Designing a nanobody against a response regulator receiver protein

A glutamate stands on a helix of our target, a response regulator receiver protein from Geobacteraceae. It offers a binder both a charged tip for polar bonds and a short carbon stem to lean against.

The target sequence is: MEKRKVLFVDDDVQYLRLLISIVTDVGFDSCRASSAEEALALLATKRFEMMVTDLQMPGMDGLELSTLAKRLDPDMEIVLVTGAVSPEVLVRAATIGISTVLAKPCRVEEIKALVQEGAGASIPAAPTGSGAWRLGRCC

The starting design, a nanobody of 116 residues, is: EVQLVESGGGLVQAGGSLGLSCSASGLTSGILYMGWYRQAPGKQREFVARIYFIDYENYADTVKGRFTISRDNAKNTVYLQMNSLKPEDTAVYYCSSLTISLKEYWGQGTLVTVSS

Backbone model:
């Protein structure tokens, strides 16, 4: 069985270690990038089924990165993870073709579901209304 | 060895135009981006513009609409066309490159002086 490969992008190294441990626990291969440039270098040389990226990063942000990533591989699923969710971010993410936006802090269950099942995953309802936005399901 | 060589600097009057170029040689891996930074006397080096291998262009707000970055893939050369120059644009302009292996390279710089 060929393992799904996930790219994690976040300038917070400790958060990346958490995300990678989650993916490893469910038996997936992963690569990590601590900047948009590192992510682009990996995308130029490897194929990924999913990229999970932070929005706020120095230099190129996660929305800009996602635009370029979709130009490189239109079929790759993109999950945006951010503490700065707004209607503008959601509209821009949908325009780019990002499948899901998650508010930080993310629940472990949300990340596992998305990695295992992709855009079709059932994301458990948040106990207090924290945010996960499925994009592209309307219309 | 990797070398970035800038050219095109000089003296120009405010409102004028100047074109810079930067050629890269000795690269052993592909280029992720090439671009320009500048440093005025007594100030920190600041980003000006860069162009990625997929032709995505990024500009500092202070130069947007006045400067244009472009590249020649076959020559590993990047260009900066600077229009509507202001005295504030006076600086040493440095070429920079980041490779796919994430190694960063810098040129020695070329001086641009904009007189009022």
């Amino acid at each position: 069985m060929e393992k799904r490969k996930v790219l994690f992008v976040d300038d917070d190294v400790q958060y990346l270690r958490l995300l990678i441990s989650i993916v490893t626990d469910v038996g997936f291969d992963s690569c990590r990038a601590s900047s948009a440039e590192e992510a682009l270098a990996l995308l130029a040389t490897k194929r990924f089924e999913m990229m999970v990226t932070d929005l706020q990063m120095p230099g190129m942000d996660g929305l800009e990165l996602s635009t370029l990533a979709k130009r490189l591989d239109p079929d790759m699923e993109i999950v945006l993870v951010t503490g700065a969710v707004s209607p503008e971010v959601l509209v821009r993410a949908a325009t780019i073709g990002i499948s899901t936006v998650l508010a930080k802090p993310c629940r472990v269950e949300e990340i596992k579901a998305l990695v295992q099942e992709g855009a079709g995953a059932s994301i458990p309802a948040a106990p207090t209304g924290s945010g996960a936005w499925r994009l592209g399901r309307c219309c | 060895e990797v070398q970035l060589v800038e050219s095109g600097g000089g003296l120009v009057q405010a409102g004028g135009s100047l074109g810079l170029s930067c050629s890269a040689s000795g690269l052993t891996s592909g280029i992720l981006y090439m671009g320009w930074y500048r440093q005025a006397p007594g100030k920190q080096r600041e980003f000006v513009a860069r162009i990625y291998f997929i032709d995505y262009e990024n500009y500092a707000d202070t130069v947007k609409g006045r400067f244009t970055i472009s590249r020649d893939n076959a020559k590993n050369t990047v260009y900066l066309q600077m229009n509507s120059l202001k005295p504030e644009d006076t600086a040493v302009y440095y070429c920079s490159s980041l490779t796919i292996s994430l190694k960063e390279y810098w040129g020695q710089g070329t001086l641009v002086t904009v007189s009022s």

Numbering runs sequentially along each chain and follows no antibody scheme. Every structure and binding outcome here is a computer prediction, and none is measured.

That glutamate is Glu37. At the start, binder Leu32 and Tyr33 in CDR1 and Leu98 in CDR3 rest against it, while Tyr52 in CDR2 gives it a hydrogen bond. CDR2 also covers the target's hydrophobic Leu40, Met60, Leu68 and Leu72. Each step changes the binder, working from the best design so far.

Problem: What is the predicted binding outcome of p.Asn58Met in CDR2?

Solution: An improvement. Asn58 only grazes target Glu64, whereas methionine settles against target Met60. A longer, nonpolar side chain probably suits that hydrophobic neighbour better. The change is kept.

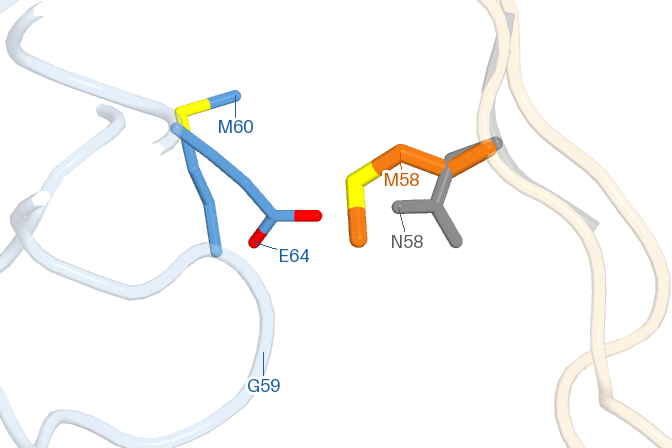
The p.Asn58Met change, with the old side chain in gray, the new in orange, and target Gly59, Met60 and Glu64 in blue. Each close-up shows one of several predicted models, with close polar atoms joined by dashes; the text goes by what most predictions agree on, which may be fewer bonds.

Problem: Do p.Ile54Leu in CDR2 and p.Glu104Ser in CDR3 give better affinity than the best design so far has?

Solution: Yes, better predicted affinity. Ile54 touches target Leu68; leucine instead lies against Arg71 and Leu72 and makes a backbone hydrogen bond to Arg71. Binder Leu32, Tyr52 and Phe53 gain contacts with target Ala41, Leu68 and Leu40, respectively. Position 104 has no lasting contact either way, so this step points toward the leucine without isolating it. Both changes carry forward.

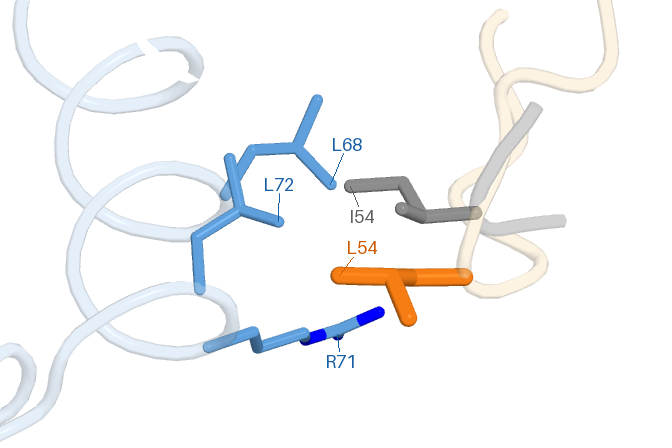
The p.Ile54Leu change beside target Leu68, Arg71 and Leu72.

Problem: What do p.Met58Val in CDR2 and p.Ile100Tyr in CDR3 do to affinity?

Solution: They reduce it in the model. Valine gives up the contact with target Met60. Tyrosine rests on target Ala44, where isoleucine only brushed Ala41, Ala44 and Thr45, and a salt bridge from binder Arg50 to target Glu37 disappears. Either change could be responsible, and neither is kept.

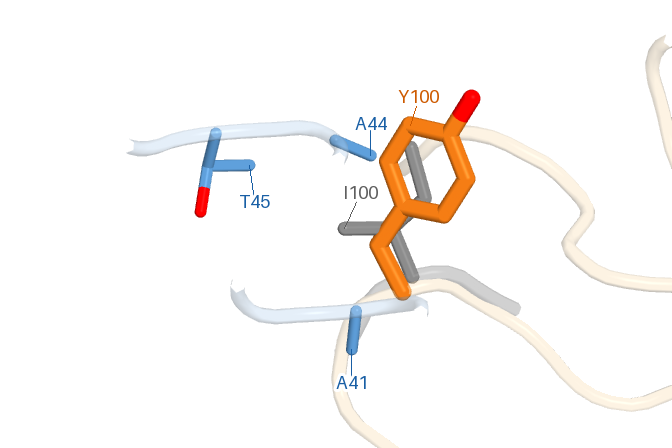
The p.Ile100Tyr change beside target Ala41, Ala44 and Thr45.

Problem: Briefly, how do p.Leu32Val in CDR1 and p.Phe53Met in CDR2 affect binding?

Solution: They are predicted to improve it. Position 32 still meets target Glu37, Leu40 and Ala41, and position 53 still meets Leu40 and Leu72. Target Leu68 trades its contact with binder Tyr52 for one with Leu54. The smaller valine and flexible methionine may fit the same surface more comfortably, though the contacts offer no clear explanation. Both are kept.

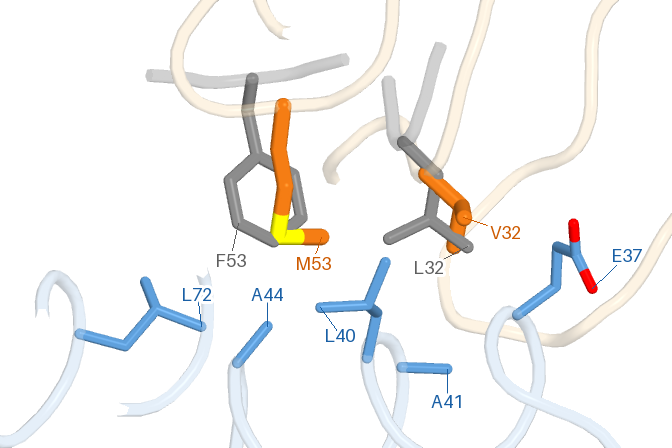
The p.Leu32Val and p.Phe53Met changes with target Glu37, Leu40, Ala41 and Leu72.

Problem: Would a variant with p.Met53Phe and p.Leu54Val in CDR2 bind better or worse than the best design so far?

Solution: Worse, by prediction. Phenylalanine keeps target Leu40 and Leu72 and adds Ala44. Valine keeps Leu68 and Leu72 but loses Arg71, hydrogen bond included, and binder Leu102 leaves target Ala41. The shorter valine may fit poorly, but it is not tested alone. The pair is dropped.

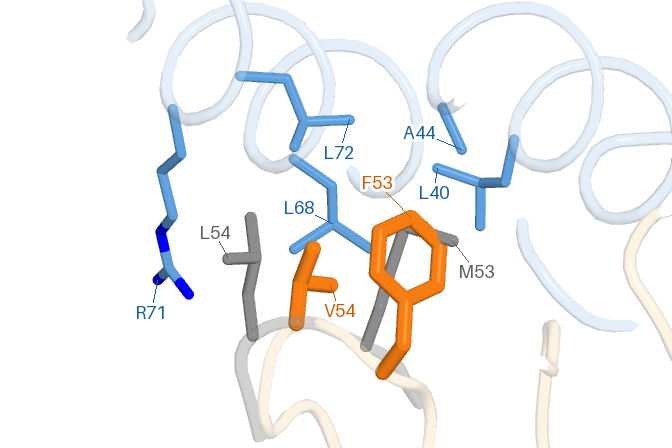
The p.Met53Phe and p.Leu54Val changes with target Leu40, Ala44, Leu68, Arg71 and Leu72.

Problem: True or false: p.Tyr33Arg in CDR1 alters binding very little.

Solution: False; predicted binding deteriorates. Tyrosine leans against target Glu37. Arginine forms a salt bridge with it, but binder Arg50 loses its own. The two positive side chains seem to compete for one carboxylate, so the ring is given up for no net gain. Tyr33 stays.

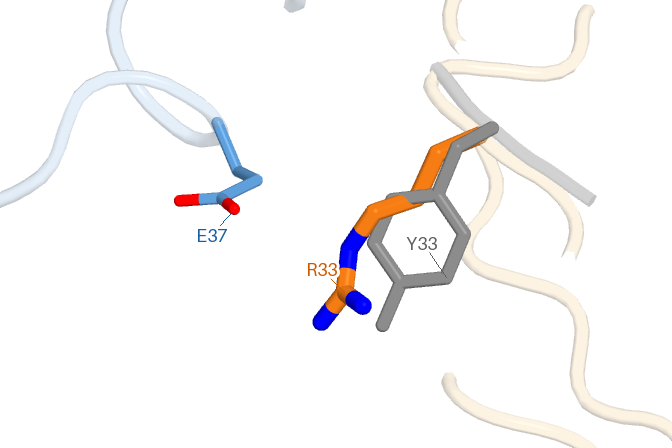
The p.Tyr33Arg change beside target Glu37.

Problem: What binding outcome should we expect from p.Tyr52Asp in CDR2?

Solution: A large predicted reduction. Tyr52 hydrogen-bonds to target Glu37 and lies against it, Leu40 and Met60. With aspartate, the binder cannot be placed reliably, so its contacts are unknown. Losing the ring and bringing a negative charge near Glu37 are both plausible costs. Tyr52 stays.

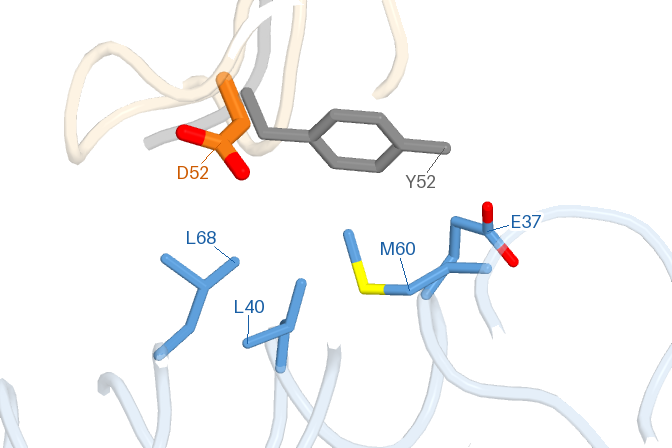
The p.Tyr52Asp variant laid onto the earlier design's pose, with target Glu37, Leu40, Met60 and Leu68.

Problem: Does p.Leu54Ile give better affinity than the best design so far has?

Solution: No, far poorer predicted affinity. Isoleucine still touches target Leu68 and Arg71 but loses Leu72 and the backbone hydrogen bond to Arg71. These side chains are isomers, so shape is the likely cause: isoleucine branches right beside the backbone, leucine one carbon farther out. This lone reversal supports leucine's part in the second step, and Leu54 stays.

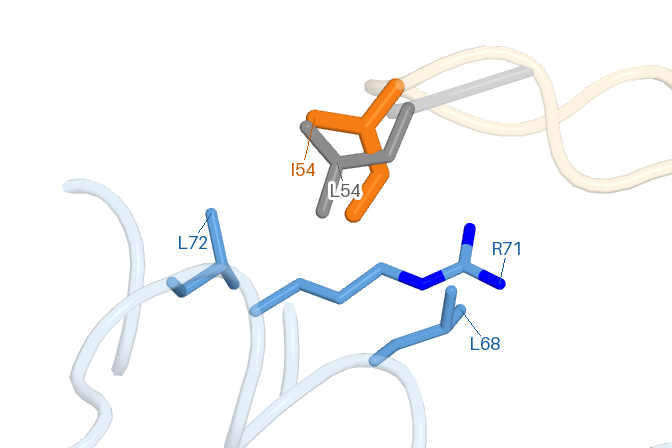
The p.Leu54Ile change beside target Leu68, Arg71 and Leu72.

Problem: A basic question, perhaps, but what does p.Tyr33Pro do to affinity?

Solution: It sharply reduces the computed affinity. The ring that rested on target Glu37 is gone, and no trustworthy arrangement of the complex emerges. Proline restricts the backbone and lacks an amide hydrogen, so it may also distort CDR1. The change is discarded.

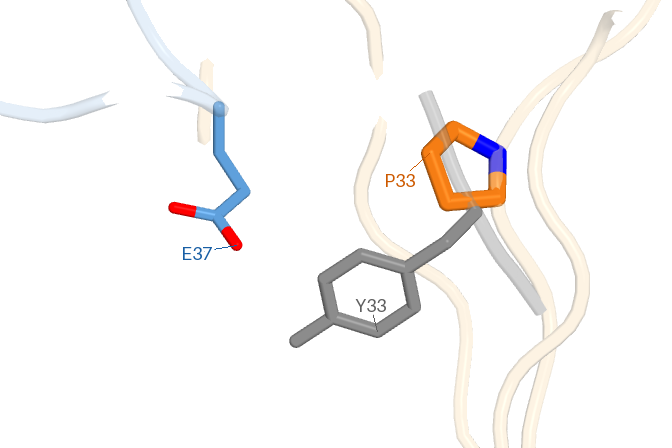
The p.Tyr33Pro variant laid onto the earlier design's pose, with target Glu37.

Problem: In brief, what of p.Leu98Gly and p.Ile100Leu in CDR3?

Solution: They impair predicted binding. Glycine has no side chain to replace the contact of Leu98 with target Glu37, while position 100 touches target Ala41 either way. The gap beside Glu37 is the likelier cost, though the changes are not separated. Neither is kept.

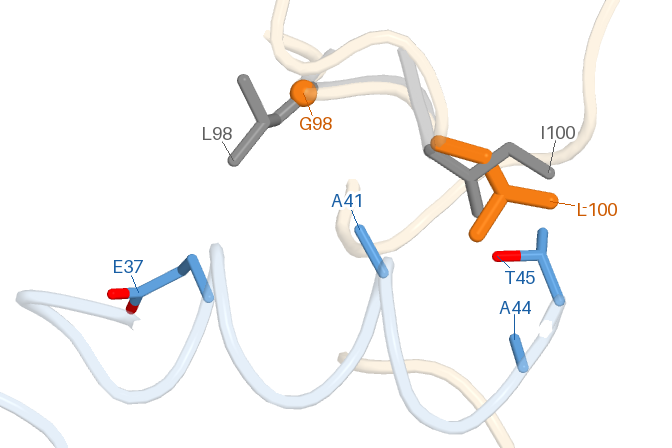
The p.Leu98Gly and p.Ile100Leu changes with target Glu37, Ala41, Ala44 and Thr45.

Problem: Would p.Tyr33Lys in CDR1 with p.Tyr56Leu in CDR2 bind better or worse than the best design so far?

Solution: Worse in the model. Lysine lies along target Glu37 and forms a salt bridge, but binder Arg50 again loses its own. Leu56 keeps target Glu64 and Leu68 but lacks tyrosine's hydrogen bond to Glu64 and its contact with Met60. Binder Met53 also slips off target Leu72. Both changes may contribute, and both are dropped.

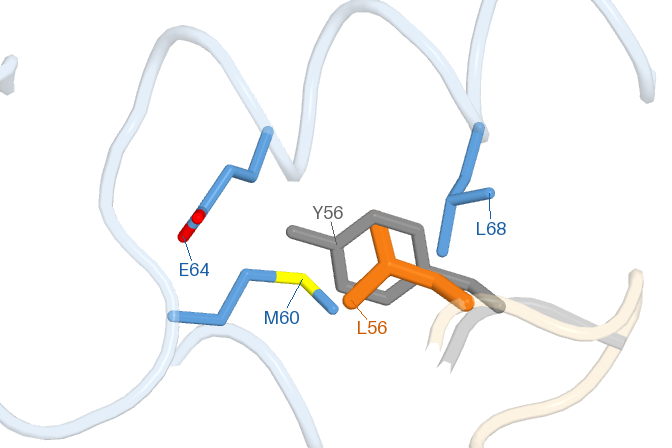
The p.Tyr56Leu change beside target Met60, Glu64 and Leu68.

Problem: True or false: p.Leu54Phe alters binding very little.

Solution: True, as modelled. Phenylalanine covers target Leu68, Arg71 and Leu72 as leucine does. The backbone hydrogen bond to Arg71 goes, and binder Ile100 gains target Thr45. That bond therefore seems dispensable when the patch is well covered. With no clear gain, Leu54 stays.

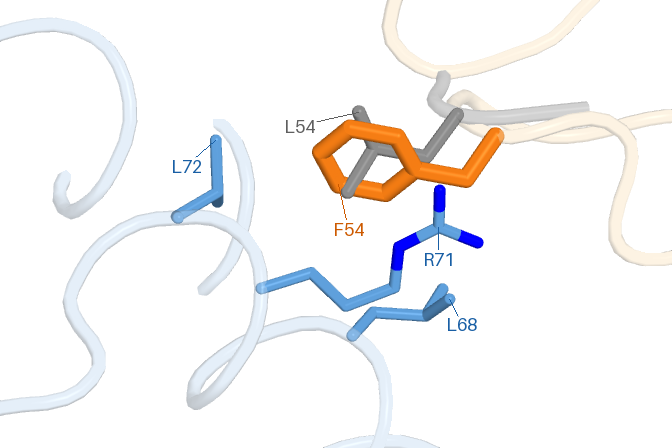
The p.Leu54Phe change beside target Leu68, Arg71 and Leu72.

Problem: What is the binding outcome of p.Tyr56Ile?

Solution: A predicted reduction. Isoleucine retains only target Leu68, losing Met60 and Glu64. It lacks both tyrosine's reach and the hydroxyl that bonds to Glu64, which probably explains the loss. Tyr56 stays.

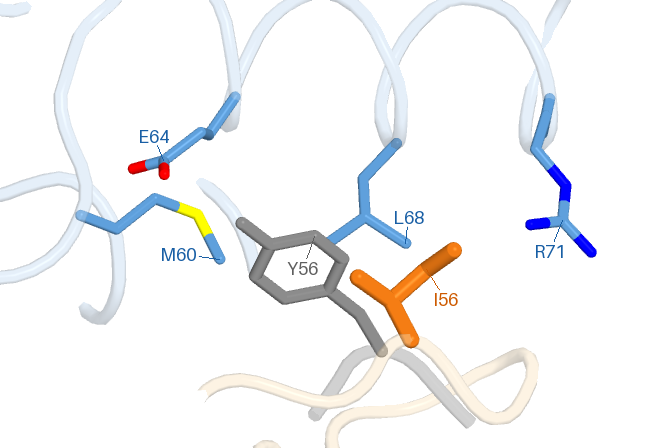
The p.Tyr56Ile change beside target Met60, Glu64, Leu68 and Arg71.

Problem: Do p.Arg50Lys and p.Tyr56Lys in CDR2 give better affinity than the best design so far has?

Solution: No, much poorer computed affinity. Arg50 pairs with target Glu37, and Tyr56 spans Met60, Glu64 and Leu68; the variant yields no dependable structure to compare. Positive charge alone appears insufficient near these glutamates, perhaps because lysine has neither arginine's forked head nor tyrosine's ring. Neither change is kept.

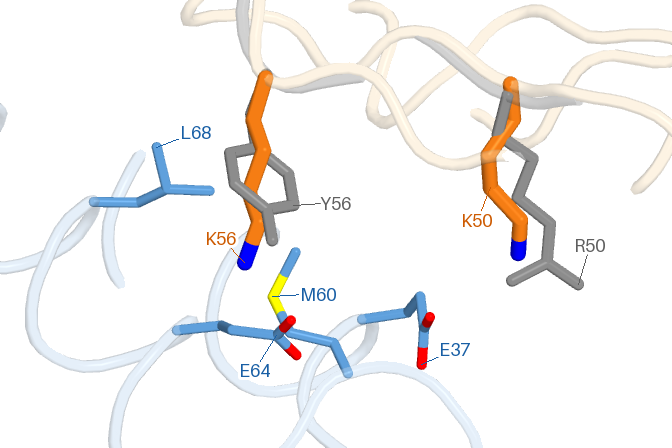
The p.Arg50Lys and p.Tyr56Lys variant laid onto the earlier design's pose, with target Glu37, Met60, Glu64 and Leu68.

Problem: What do p.Tyr52Arg and p.Tyr56His do to affinity?

Solution: They are predicted to reduce it greatly. The tyrosines hydrogen-bond to target Glu37 and Glu64, respectively, and both touch Met60. The variant's position on the target is too uncertain to read. More polar replacements may cover the hydrophobic surface badly, but we cannot divide the loss between them. Both are dropped.

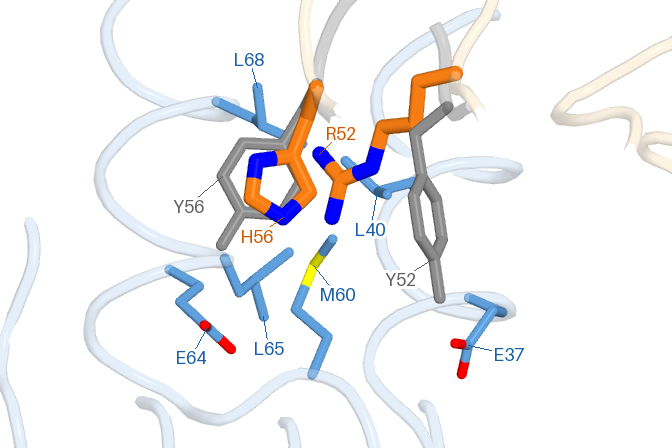
The p.Tyr52Arg and p.Tyr56His variant laid onto the earlier design's pose, with target Glu37, Leu40, Met60, Glu64 and Leu68.

Problem: Would p.Leu54Val in CDR2 with p.Leu102Tyr in CDR3 bind better or worse than the best design so far?

Solution: It is expected to bind worse. Valine here retains all of leucine's partners and the backbone hydrogen bond. Tyr102 keeps target Glu38, exchanges Ala41 for Glu37 and hydrogen-bonds to Ser35. Binder Tyr52 gains target Leu68, and binder Ile100 gains target Thr45. These contacts do not explain the decline, and the pair is discarded.

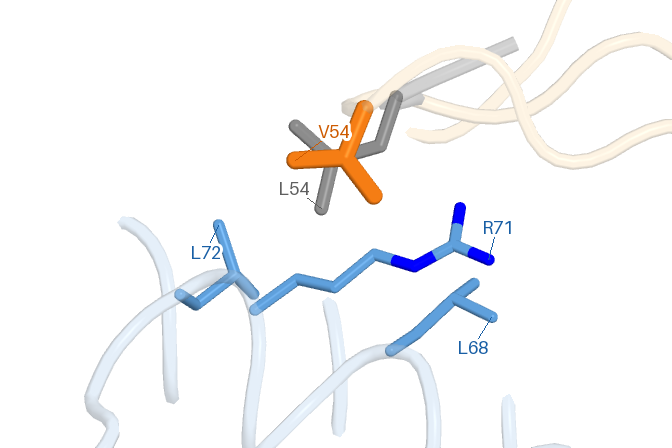
The p.Leu54Val change beside target Leu68, Arg71 and Leu72.

The best design overall carries p.Leu32Val, p.Phe53Met, p.Ile54Leu, p.Asn58Met and p.Glu104Ser. It is predicted to bind far better than the start, with a confidently modelled interface.

Its sequence is: EVQLVESGGGLVQAGGSLGLSCSASGLTSGIVYMGWYRQAPGKQREFVARIYMLDYEMYADTVKGRFTISRDNAKNTVYLQMNSLKPEDTAVYYCSSLTISLKSYWGQGTLVTVSS

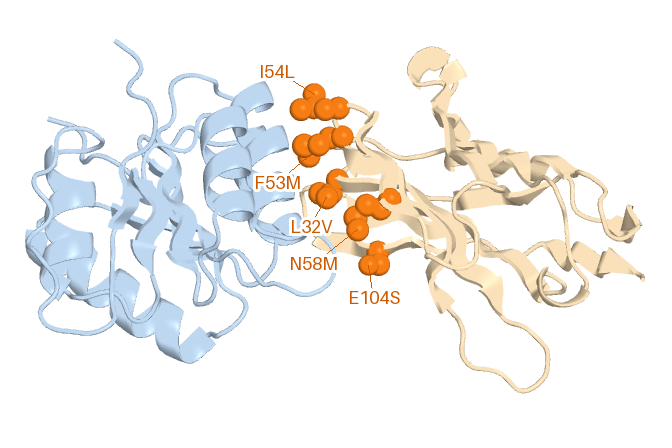
The whole final complex, with the target in pale blue, the binder in pale orange, and side chains that differ from the start as orange spheres.

What, then, does this target want? Around its Glu37, the predictions favor a salt bridge from binder Arg50, a hydrogen bond from Tyr52, and close contact from Val32, Tyr33 and Leu98. At its Glu64 they favor binder Tyr56, whose hydroxyl meets the charge while its ring covers target Met60 and Leu68.

On the hydrophobic surface, they favor nonpolar side chains of suitable shape: binder Met58 on target Met60, Met53 on Leu40 and Leu72, and leucine or phenylalanine at position 54 across Leu68, Arg71 and Leu72. Binder Ile100 and Leu102 complete the edge at target Ala41.

They disfavor a positive charge or proline at binder position 33, aspartate at 52, and isoleucine at 54 or 56. Paired changes also cast doubt on valine at 54 or 58, lysine at 50 and glycine at 98. Above all, the predictions favor keeping the tyrosines at the target's glutamates and refining the hydrophobic fit beside them.